Side-chain replacements in a minibinder against an L,D-transpeptidase domain

The target is an L,D-transpeptidase catalytic domain-containing protein from Pseudomonadota, and the sequence used here may represent just one domain of it. The site is built mostly from loops, which present a mixture of aromatic and charged side chains.

Target sequence: MHVSVDEQSLTLYDQRGLPQKRYTVSTAKNGVGERVNSYQTPRGWHRVCERIGDDVAADTIIYRRKVTPWKYTPQLAAENPDKDWILTRILWLCGMEPGKNQGGEVDSYDRAIYIHGAGQHVPFGTPTSRGCVRMRNEDVIELYNLTANGIDVLISEEN

Starting binder, 65 residues: NDEGDDEETLRILAQAFVNFLRSMRRRGLSLTPAQRREVRAFIRFFRDEGFDEFGDQVLAEYEKQ

The predicted pose of the binder on its target:
């Protein structure tokens, strides 16, 4: 799949390499970058290494990669407008390019860079995250069901 | 160390549950069986994660019901 930061989109390709689905996303407010604690979305080739949230109901809050008994609500969002909630599904990314997004201070996996569900308050199509690739809950559920561990993920500025 | 993994998340959730329970009590409303199960699961999750203070805060308010 391909994440375009400039377009704020995620495109899933079929087995023939043709576009199958395209989703609107929200990537980092601080733009692109690979370093730990930059709050930036890392570029380059990645892979989905772990997936969390099998059969989890939409809006379920995930904390430290654990499914919790709690659900996101509009009131919770209104009371905490700057909180970035991890909801519904996680596709946890590993970097595949040593020295760029893998290893040391540029490791996307150790930085906990996810593709994950987010609440309706998120202005999808605008980069407002702290580094992760955020999707509408319905979109991330579909993506999760259409994919498996080991799928390649390119993150780039251009389409 | 990125989004959603900090203690502030748990503090926010605990406070939201306390506020919910206080609102129900002020309105004279009883918790449904599903709501009771959710509150107990919440308290267990806090304890299992080593955040007993937040679990105890929710439990103290739950016991006023």
């Amino acid at each position: 799949m391909h994440v375009s930061v400039d377009e704020q989109s995620l495109t899933l390709y079929d087995q023939r390499g043709l576009p199958q689905k395209r989703y609107t996303v929200s990537t980092a407010k601080n733009g692109v970058g690979e370093r730990v604690n930059s709050y930036q979305t890392p570029r380059g080739w990645h892979r989905v290494c772990e997936r969390i949230g099998d059969d989890v109901a939409a809006d379920t809050i995930i904390y430290r990669r654990k499914v919790t008994p709690w659900k996101y609500t509009p009131q919770l969002a209104a009371e905490n407008p700057d909180k970035d909630w991890i909801l519904t599904r996680i596709l946890w990314l590993c970097g595949m390019e040593p020295g760029k997004n893998q290893g040391g201070e540029v490791d996307s996996y150790d930085r906990a860079i996810y593709i994950h569900g987010a609440g309706q308050h998120v202005p999808f199509g605008t980069p407002t995250s702290r580094g992760c690739v955020r999707m509408r809950n319905e979109d991330v559920i579909e993506l999760y069901n259409l994919t498996a561990n080991g799928i390649d993920v390119l993150i780039s500025e251009e389409n | 160390n990125d989004e959603g993994d900090d203690e502030e998340t748990l503090r926010i959730l605990a406070q939201a549950f306390v506020n919910f329970l206080r609102s129900m009590r002020r309105r004279g409303l009883s918790l449904t069986p599903a709501q009771r199960r959710e509150v107990r699961a919440f308290i267990r999750f806090f304890r299992d994660e080593g955040f007993d203070e937040f679990g105890d805060q929710v439990l103290a308010e739950y016991e006023k019901q």

All structures and effects on binding described here come from computational prediction, and none is a laboratory measurement.

The binder has an acidic N-terminal loop followed by three helices. At the start, helices 1 and 2 lie across target Y63, P69, W70 and W85, with target K66 and K83 offering charged partners. The binder's loop reaches toward target H116, R130 and C132. Each mutant is made from, and compared with, the best design so far, which I call the template.

The first mutant combines D6→W in helix 1 with F45→T in helix 2, and it is predicted to bind more weakly. In the template, binder D6 forms a salt bridge with target K83, while binder F45 rests against target Y63, T68, P69 and W70. The mutant cannot be placed reliably on the target. A small threonine is unlikely to cover the surface that the phenyl ring does, but either replacement could be responsible, and neither is kept.

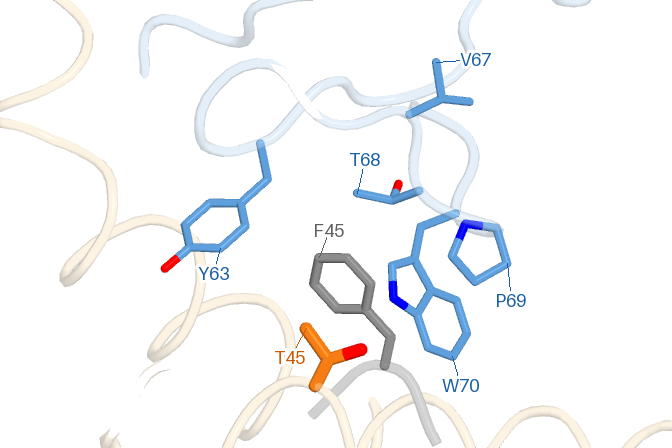
Binder F45→T, with the old side chain in gray, the new one in orange, and target Y63, V67, T68, P69 and W70 in blue. These views use one predicted model apiece and draw its polar contacts as dashes; the text follows the consensus of the predictions, so the two can differ.

With G4→P in the N-terminal loop, the modelled interaction is essentially unchanged. Glycine only grazes the target, whereas proline settles against target I86. Meanwhile binder E3 loses its packing with target R130, and binder D5 its backbone hydrogen bond to target Y63, so gain and loss may cancel. The template keeps glycine.

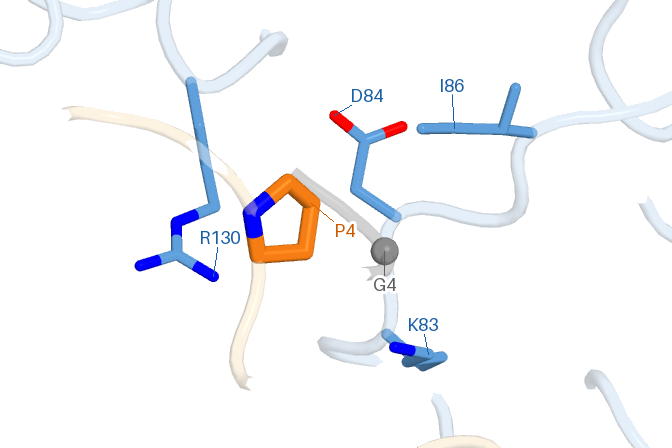
Binder G4→P near target K83, D84, I86 and R130.

E63→R, in the binder's third helix, makes no appreciable difference to the calculation and is not adopted. Neither side chain has a lasting contact with the target, which probably explains why even a charge reversal is tolerated.

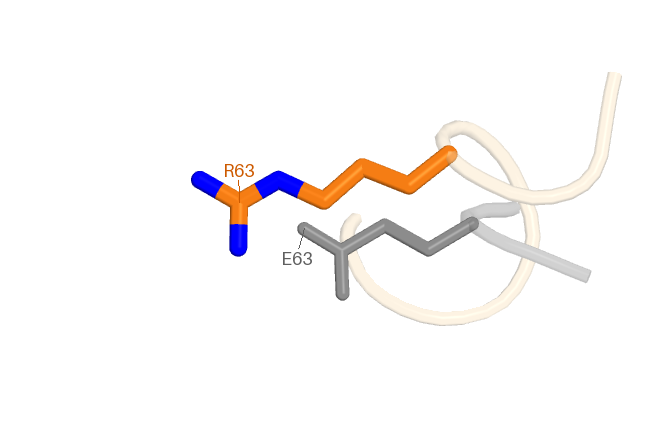
Binder E63→R, with no target residue near enough to be drawn.

Back in the loop, E3→A leaves predicted binding about where it was. The glutamate looks well engaged, hydrogen bonding to target H116 and to the backbone of target R130 and G131, but it also sits near the negative charge of target D84. Alanine retains packing with R130 and makes a backbone hydrogen bond to target K83. Relief of repulsion may offset the lost bonds, or those bonds may be worth little. E3 stays.

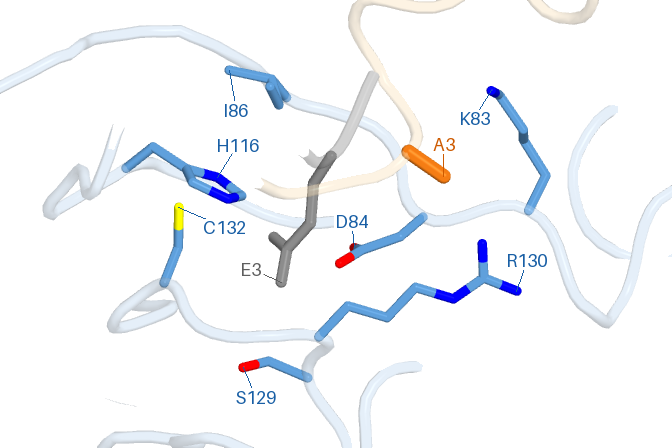
Binder E3→A among target K83, D84, H116, R130 and C132.

The calculation is indifferent to E7→Q in helix 1. Both residues merely brush target Y63, so removing the charge has little to act on, and the template stands.

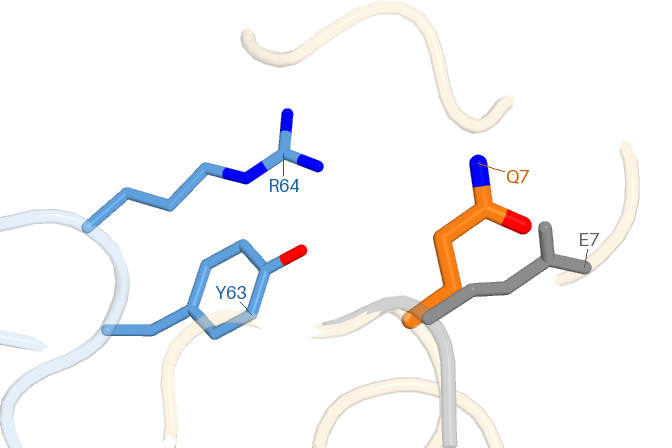
Binder E7→Q beside target Y63 and R64.

E3→S is computed to be neutral and is set aside. Like alanine, serine gives up the glutamate's hydrogen bonds and makes one through its backbone to target K83. That both small residues do as well as glutamate suggests that this side chain contributes little overall.

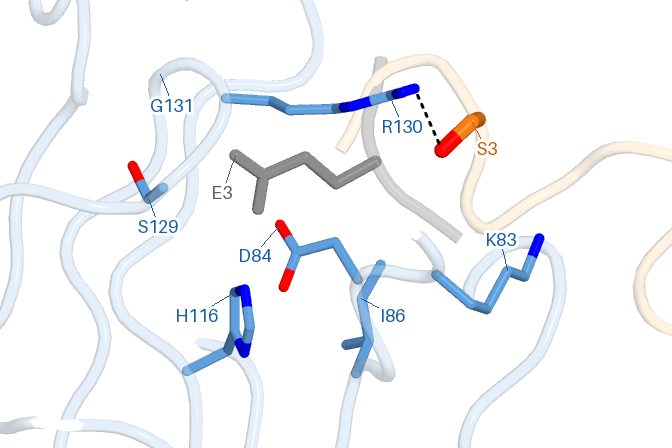
Binder E3→S among target K83, D84, H116, R130 and G131.

Pairing G4→E in the loop with E49→Q in helix 2 produces no real change in the modelled interaction. Binder E4 only skims target A112 and Y114. Binder Q49 gives up the salt bridge to target K66 and leans on target Y63, while binder D6 picks up a salt bridge to target R64. One ion pair may be standing in for another. Neither replacement is carried forward.

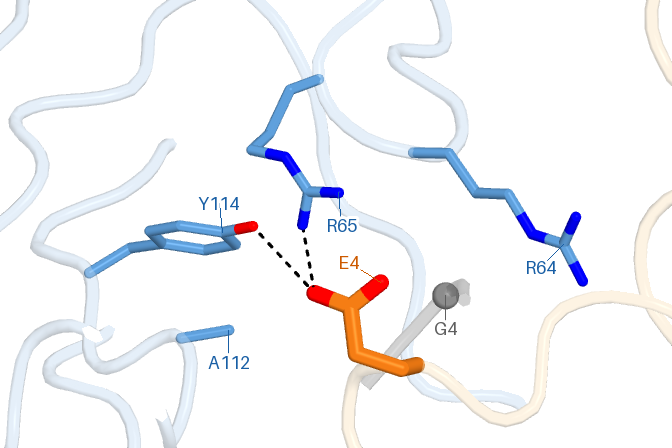
Binder G4→E, with the old binder laid onto the new pose, near target R64, R65, A112 and Y114.

D6→Y together with T9→W, both in helix 1, is disfavored by the calculation. Binder T9 normally fits against target Y63 and K83 and hydrogen bonds to the lysine, which also pairs with binder D6. No dependable arrangement emerges for the mutant. Bulky rings on neighboring turns may crowd the surface and deprive K83 of its polar partners, though their effects cannot be separated. Both are dropped.

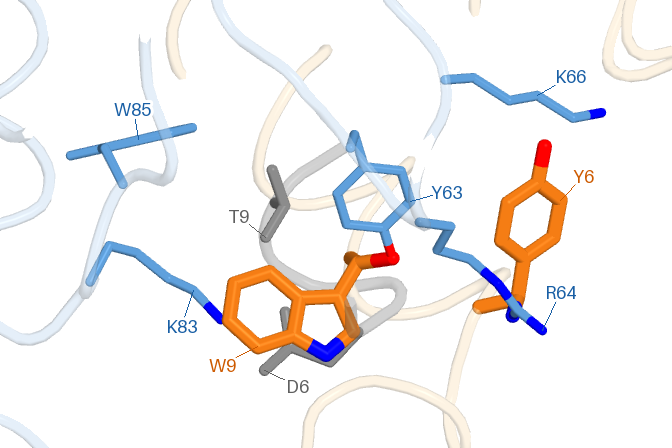
Binder T9→W and D6→Y with target Y63, R64, K66, K83 and W85.

With F42→K in helix 2, the modelled interaction gets much stronger, and this mutant becomes the template. Phenylalanine contacts target W70, whereas lysine lies against both P69 and W70 of the target. Lysine's flexible methylene chain can follow a ring surface, and its charge can interact favorably with an indole, so it may suit this spot better than a rigid ring. Farther away, binder D2 gains hydrogen bonds to the backbone of target N37 and Y39.

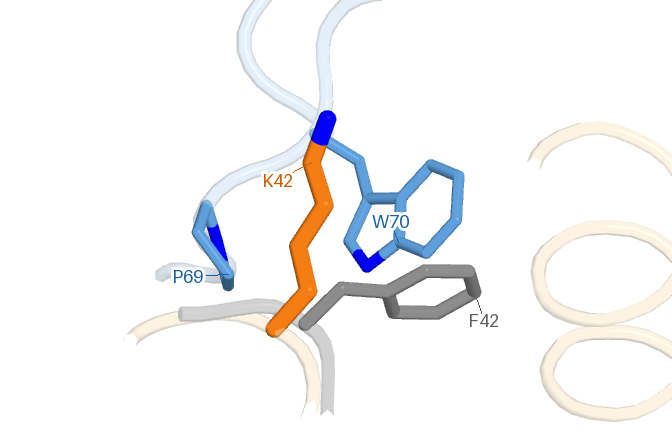
Binder F42→K beside target P69 and W70.

At the same position, K42→Y is predicted to bind far more weakly. The lysine's fit against target P69 and W70 gives way to a complex too uncertain to interpret. Since phenylalanine and tyrosine both fall well short of lysine, I infer that an aromatic ring is a poor match here. K42 remains.

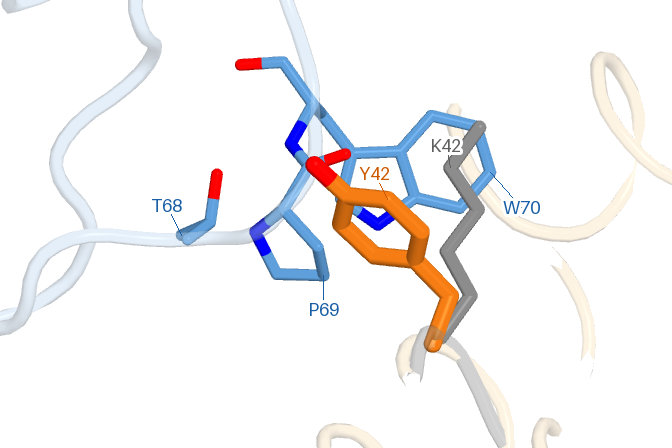
Binder K42→Y, with the mutant laid onto the earlier design's pose, near target T68, P69 and W70.

The modelled interface deteriorates with D6→L. In this template the aspartate makes only glancing contact with target Y63 and K83. Leucine presses against target Y63 and R64, but the binder shifts, and its D2 loses the hydrogen bonds to target N37 and Y39. The new packing may come at the expense of the overall fit, and the replacement is discarded.

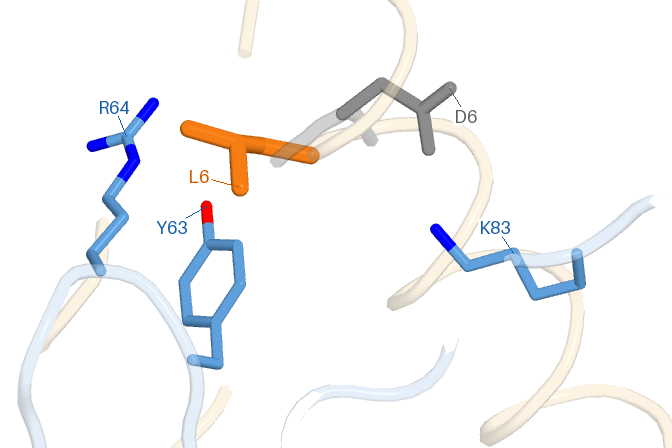
Binder D6→L with target Y63, R64 and K83.

A14→W, in helix 1, is strongly favored by the calculation and joins K42 in the template. Neither alanine nor tryptophan makes a persistent contact with the target. Binder A41 gains packing against target P69 and some loop contacts disappear, which hardly explains so large an effect. The tryptophan may help hold the binder's helices in a suitable arrangement, but that is conjecture.

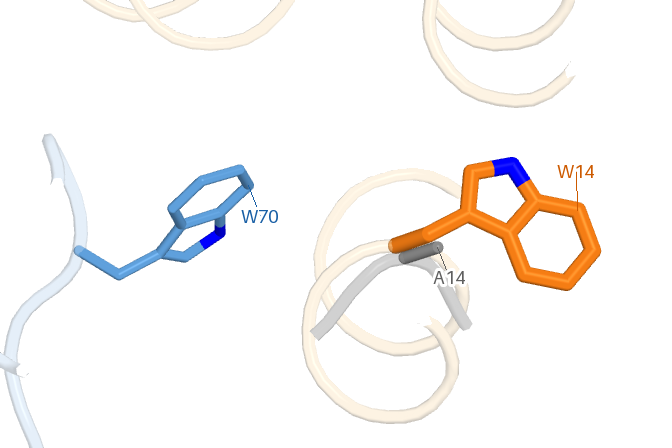
Binder A14→W, shown with target W70.

D6→P has little net effect on predicted binding. The aspartate, which in the present template again forms a salt bridge with target K83, is exchanged for a ring that sits against target Y63 and R64. Proline is usually well tolerated at the beginning of a helix, and its packing may repay the lost ion pair. The template is unchanged.

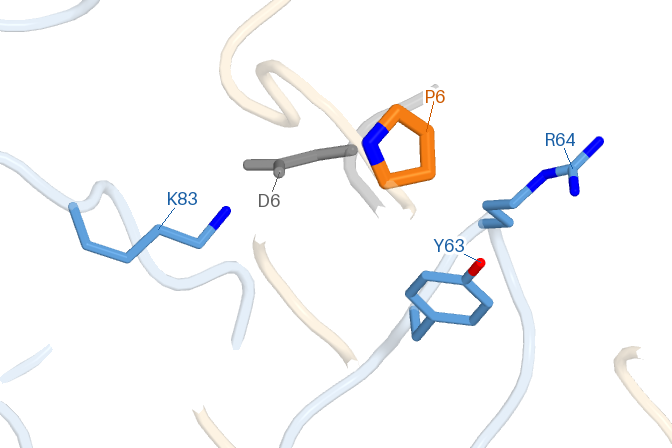
Binder D6→P with target Y63, R64 and K83.

The loop replacement D2→S comes out level with the template in the calculation and is not retained. It removes a negative charge from the neighborhood of target D84, but serine finds no stable partner. Binder N1 gains a backbone hydrogen bond with target R111, and binder E3 bonds to the backbone of target R130, suggesting that the loop has several comparable arrangements.

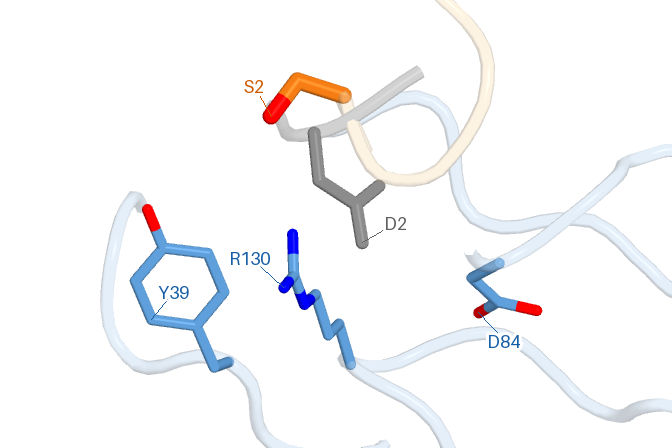
Binder D2→S near target Y39, D84 and R130.

When I12→A in helix 1 is combined with E49→D in helix 2, the modelled interaction gets much weaker. Isoleucine spans target N80 and W85, whereas alanine reaches only W85. Aspartate preserves the salt bridge to target K66 but loses the glutamate's packing against it. Both replacements shorten a side chain, so reduced surface coverage is a plausible cause, although the cost cannot be assigned to either alone. I12 and E49 stay.

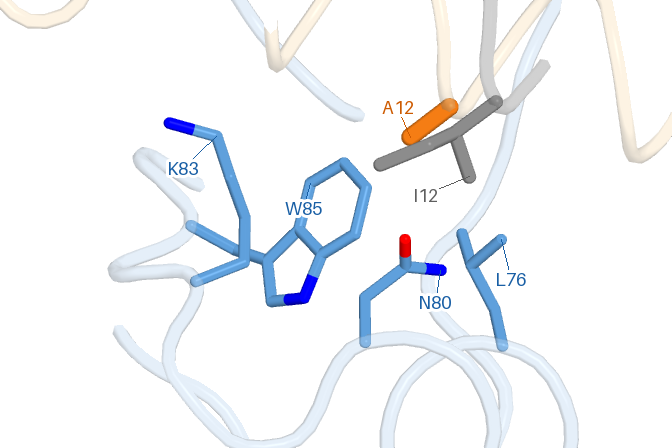
Binder I12→A with target L76, N80, K83 and W85.

The mutant carrying D6→P and F46→I is computed to be unfavorable and is left behind. Proline again trades the salt bridge to target K83 for packing with target Y63 and R64, here adding a backbone hydrogen bond to Y63. In helix 2, isoleucine touches target W70 just as phenylalanine does. Because D6→P alone is neutral, suspicion falls on F46→I.

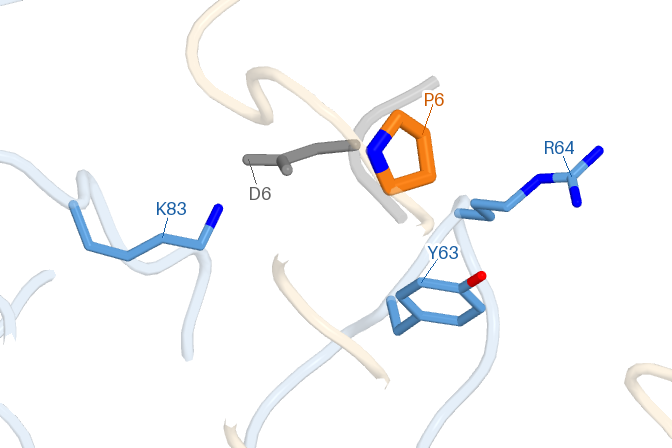
Binder D6→P beside target Y63, R64 and K83.

E3→D with F46→I is predicted to bind more weakly, so the template holds. Binder E3, by now lying against target I86 and Y114, becomes an aspartate that forms a salt bridge with target R130 but approaches the like charge of target D84. Binder I46 still meets target W70, while binder A41 loses contact with target P69. F46→I is the feature shared with the previous mutant.

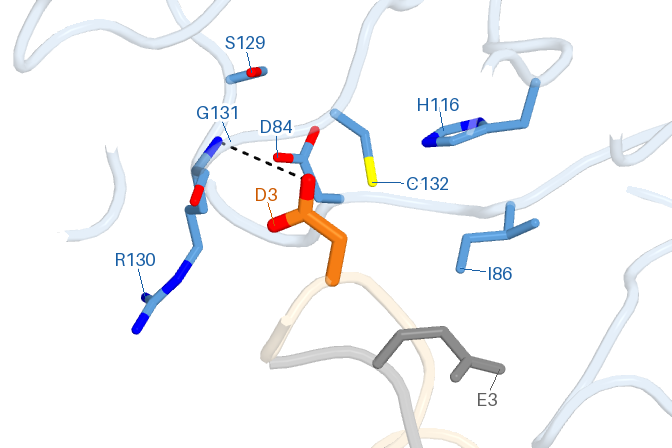
Binder E3→D among target D84, I86, H116, R130 and C132.

On its own, F46→I is disfavored by the calculation, which is enough to account for both preceding results. Contact with target W70 persists, and binder L10 and L13 even gain contacts with that residue, but binder A41 again parts from target P69. A flat phenyl ring probably fits beside the indole better than a branched aliphatic side chain does. F46 is retained.

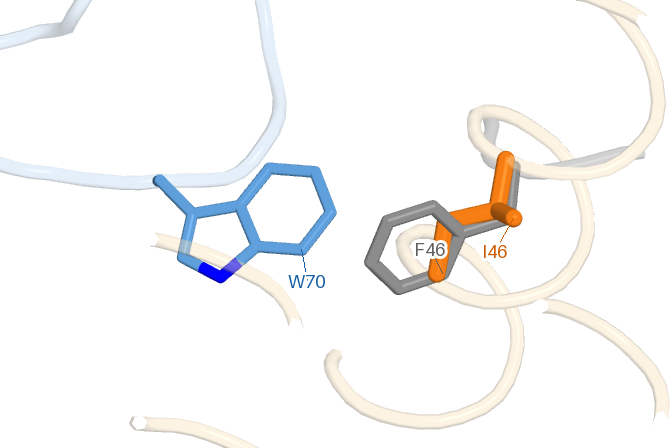
Binder F46→I next to target W70.

With D6→P and F17→T, both in helix 1, the modelled interface improves, and both enter the template. Binder F17 has only a marginal contact with target W70 at this stage, whereas threonine hydrogen bonds to it. Proline lies against target Y63 and R64 as before, and binder E49 gains packing with Y63. Since D6→P alone is neutral on the same template, the gain probably comes from F17→T, by itself or in concert with the proline.

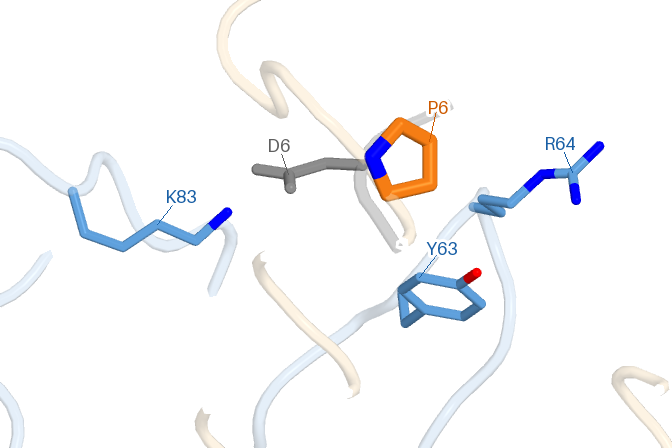
Binder D6→P near target Y63, R64 and K83.

This mutant is the best design of the series. It carries D6→P, A14→W, F17→T and F42→K, has a confidently modelled interface, and is predicted to bind much more tightly than the starting binder.

Final sequence: NDEGDPEETLRILWQATVNFLRSMRRRGLSLTPAQRREVRAKIRFFRDEGFDEFGDQVLAEYEKQ

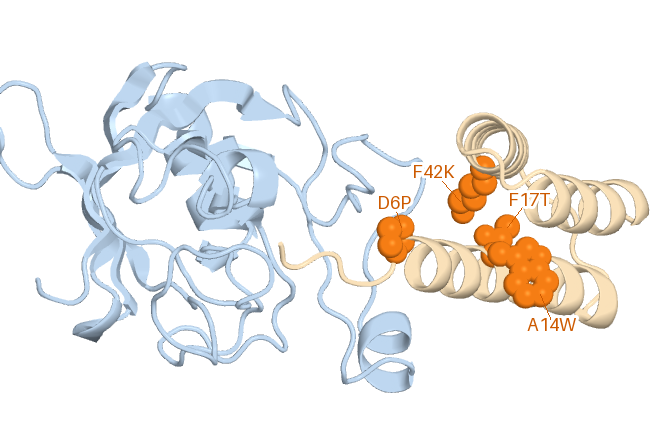
The whole final complex, with the target in pale blue, the binder in pale orange, and side chains that differ from the start as orange spheres.

The predictions favor a binder that surrounds target W70 with a particular mixture of side chains. Binder position 42 does best with lysine rather than an aromatic ring, position 46 with phenylalanine rather than isoleucine, and position 17 with a hydrogen-bonding threonine, tested only alongside P6. In the best model, binder L10, L13 and F45 supply hydrophobic cover across target Y63, W70 and W85, and binder T9 hydrogen bonds to target K83. Binder I12 reaches target N80 and W85, and binder E49 both packs and pairs with target K66. Tryptophan at binder position 14 is strongly favored despite having no steady contact with the target.

The calculations are largely indifferent to the replacements tried at binder positions 2, 3, 4, 7 and 63. Position 6 accepts aspartate or proline, but leucine is disfavored. They also argue against large aromatics at 6 and 9 together, tryptophan at 6 combined with threonine at 45, and shortening the side chains at 12 and 49 together.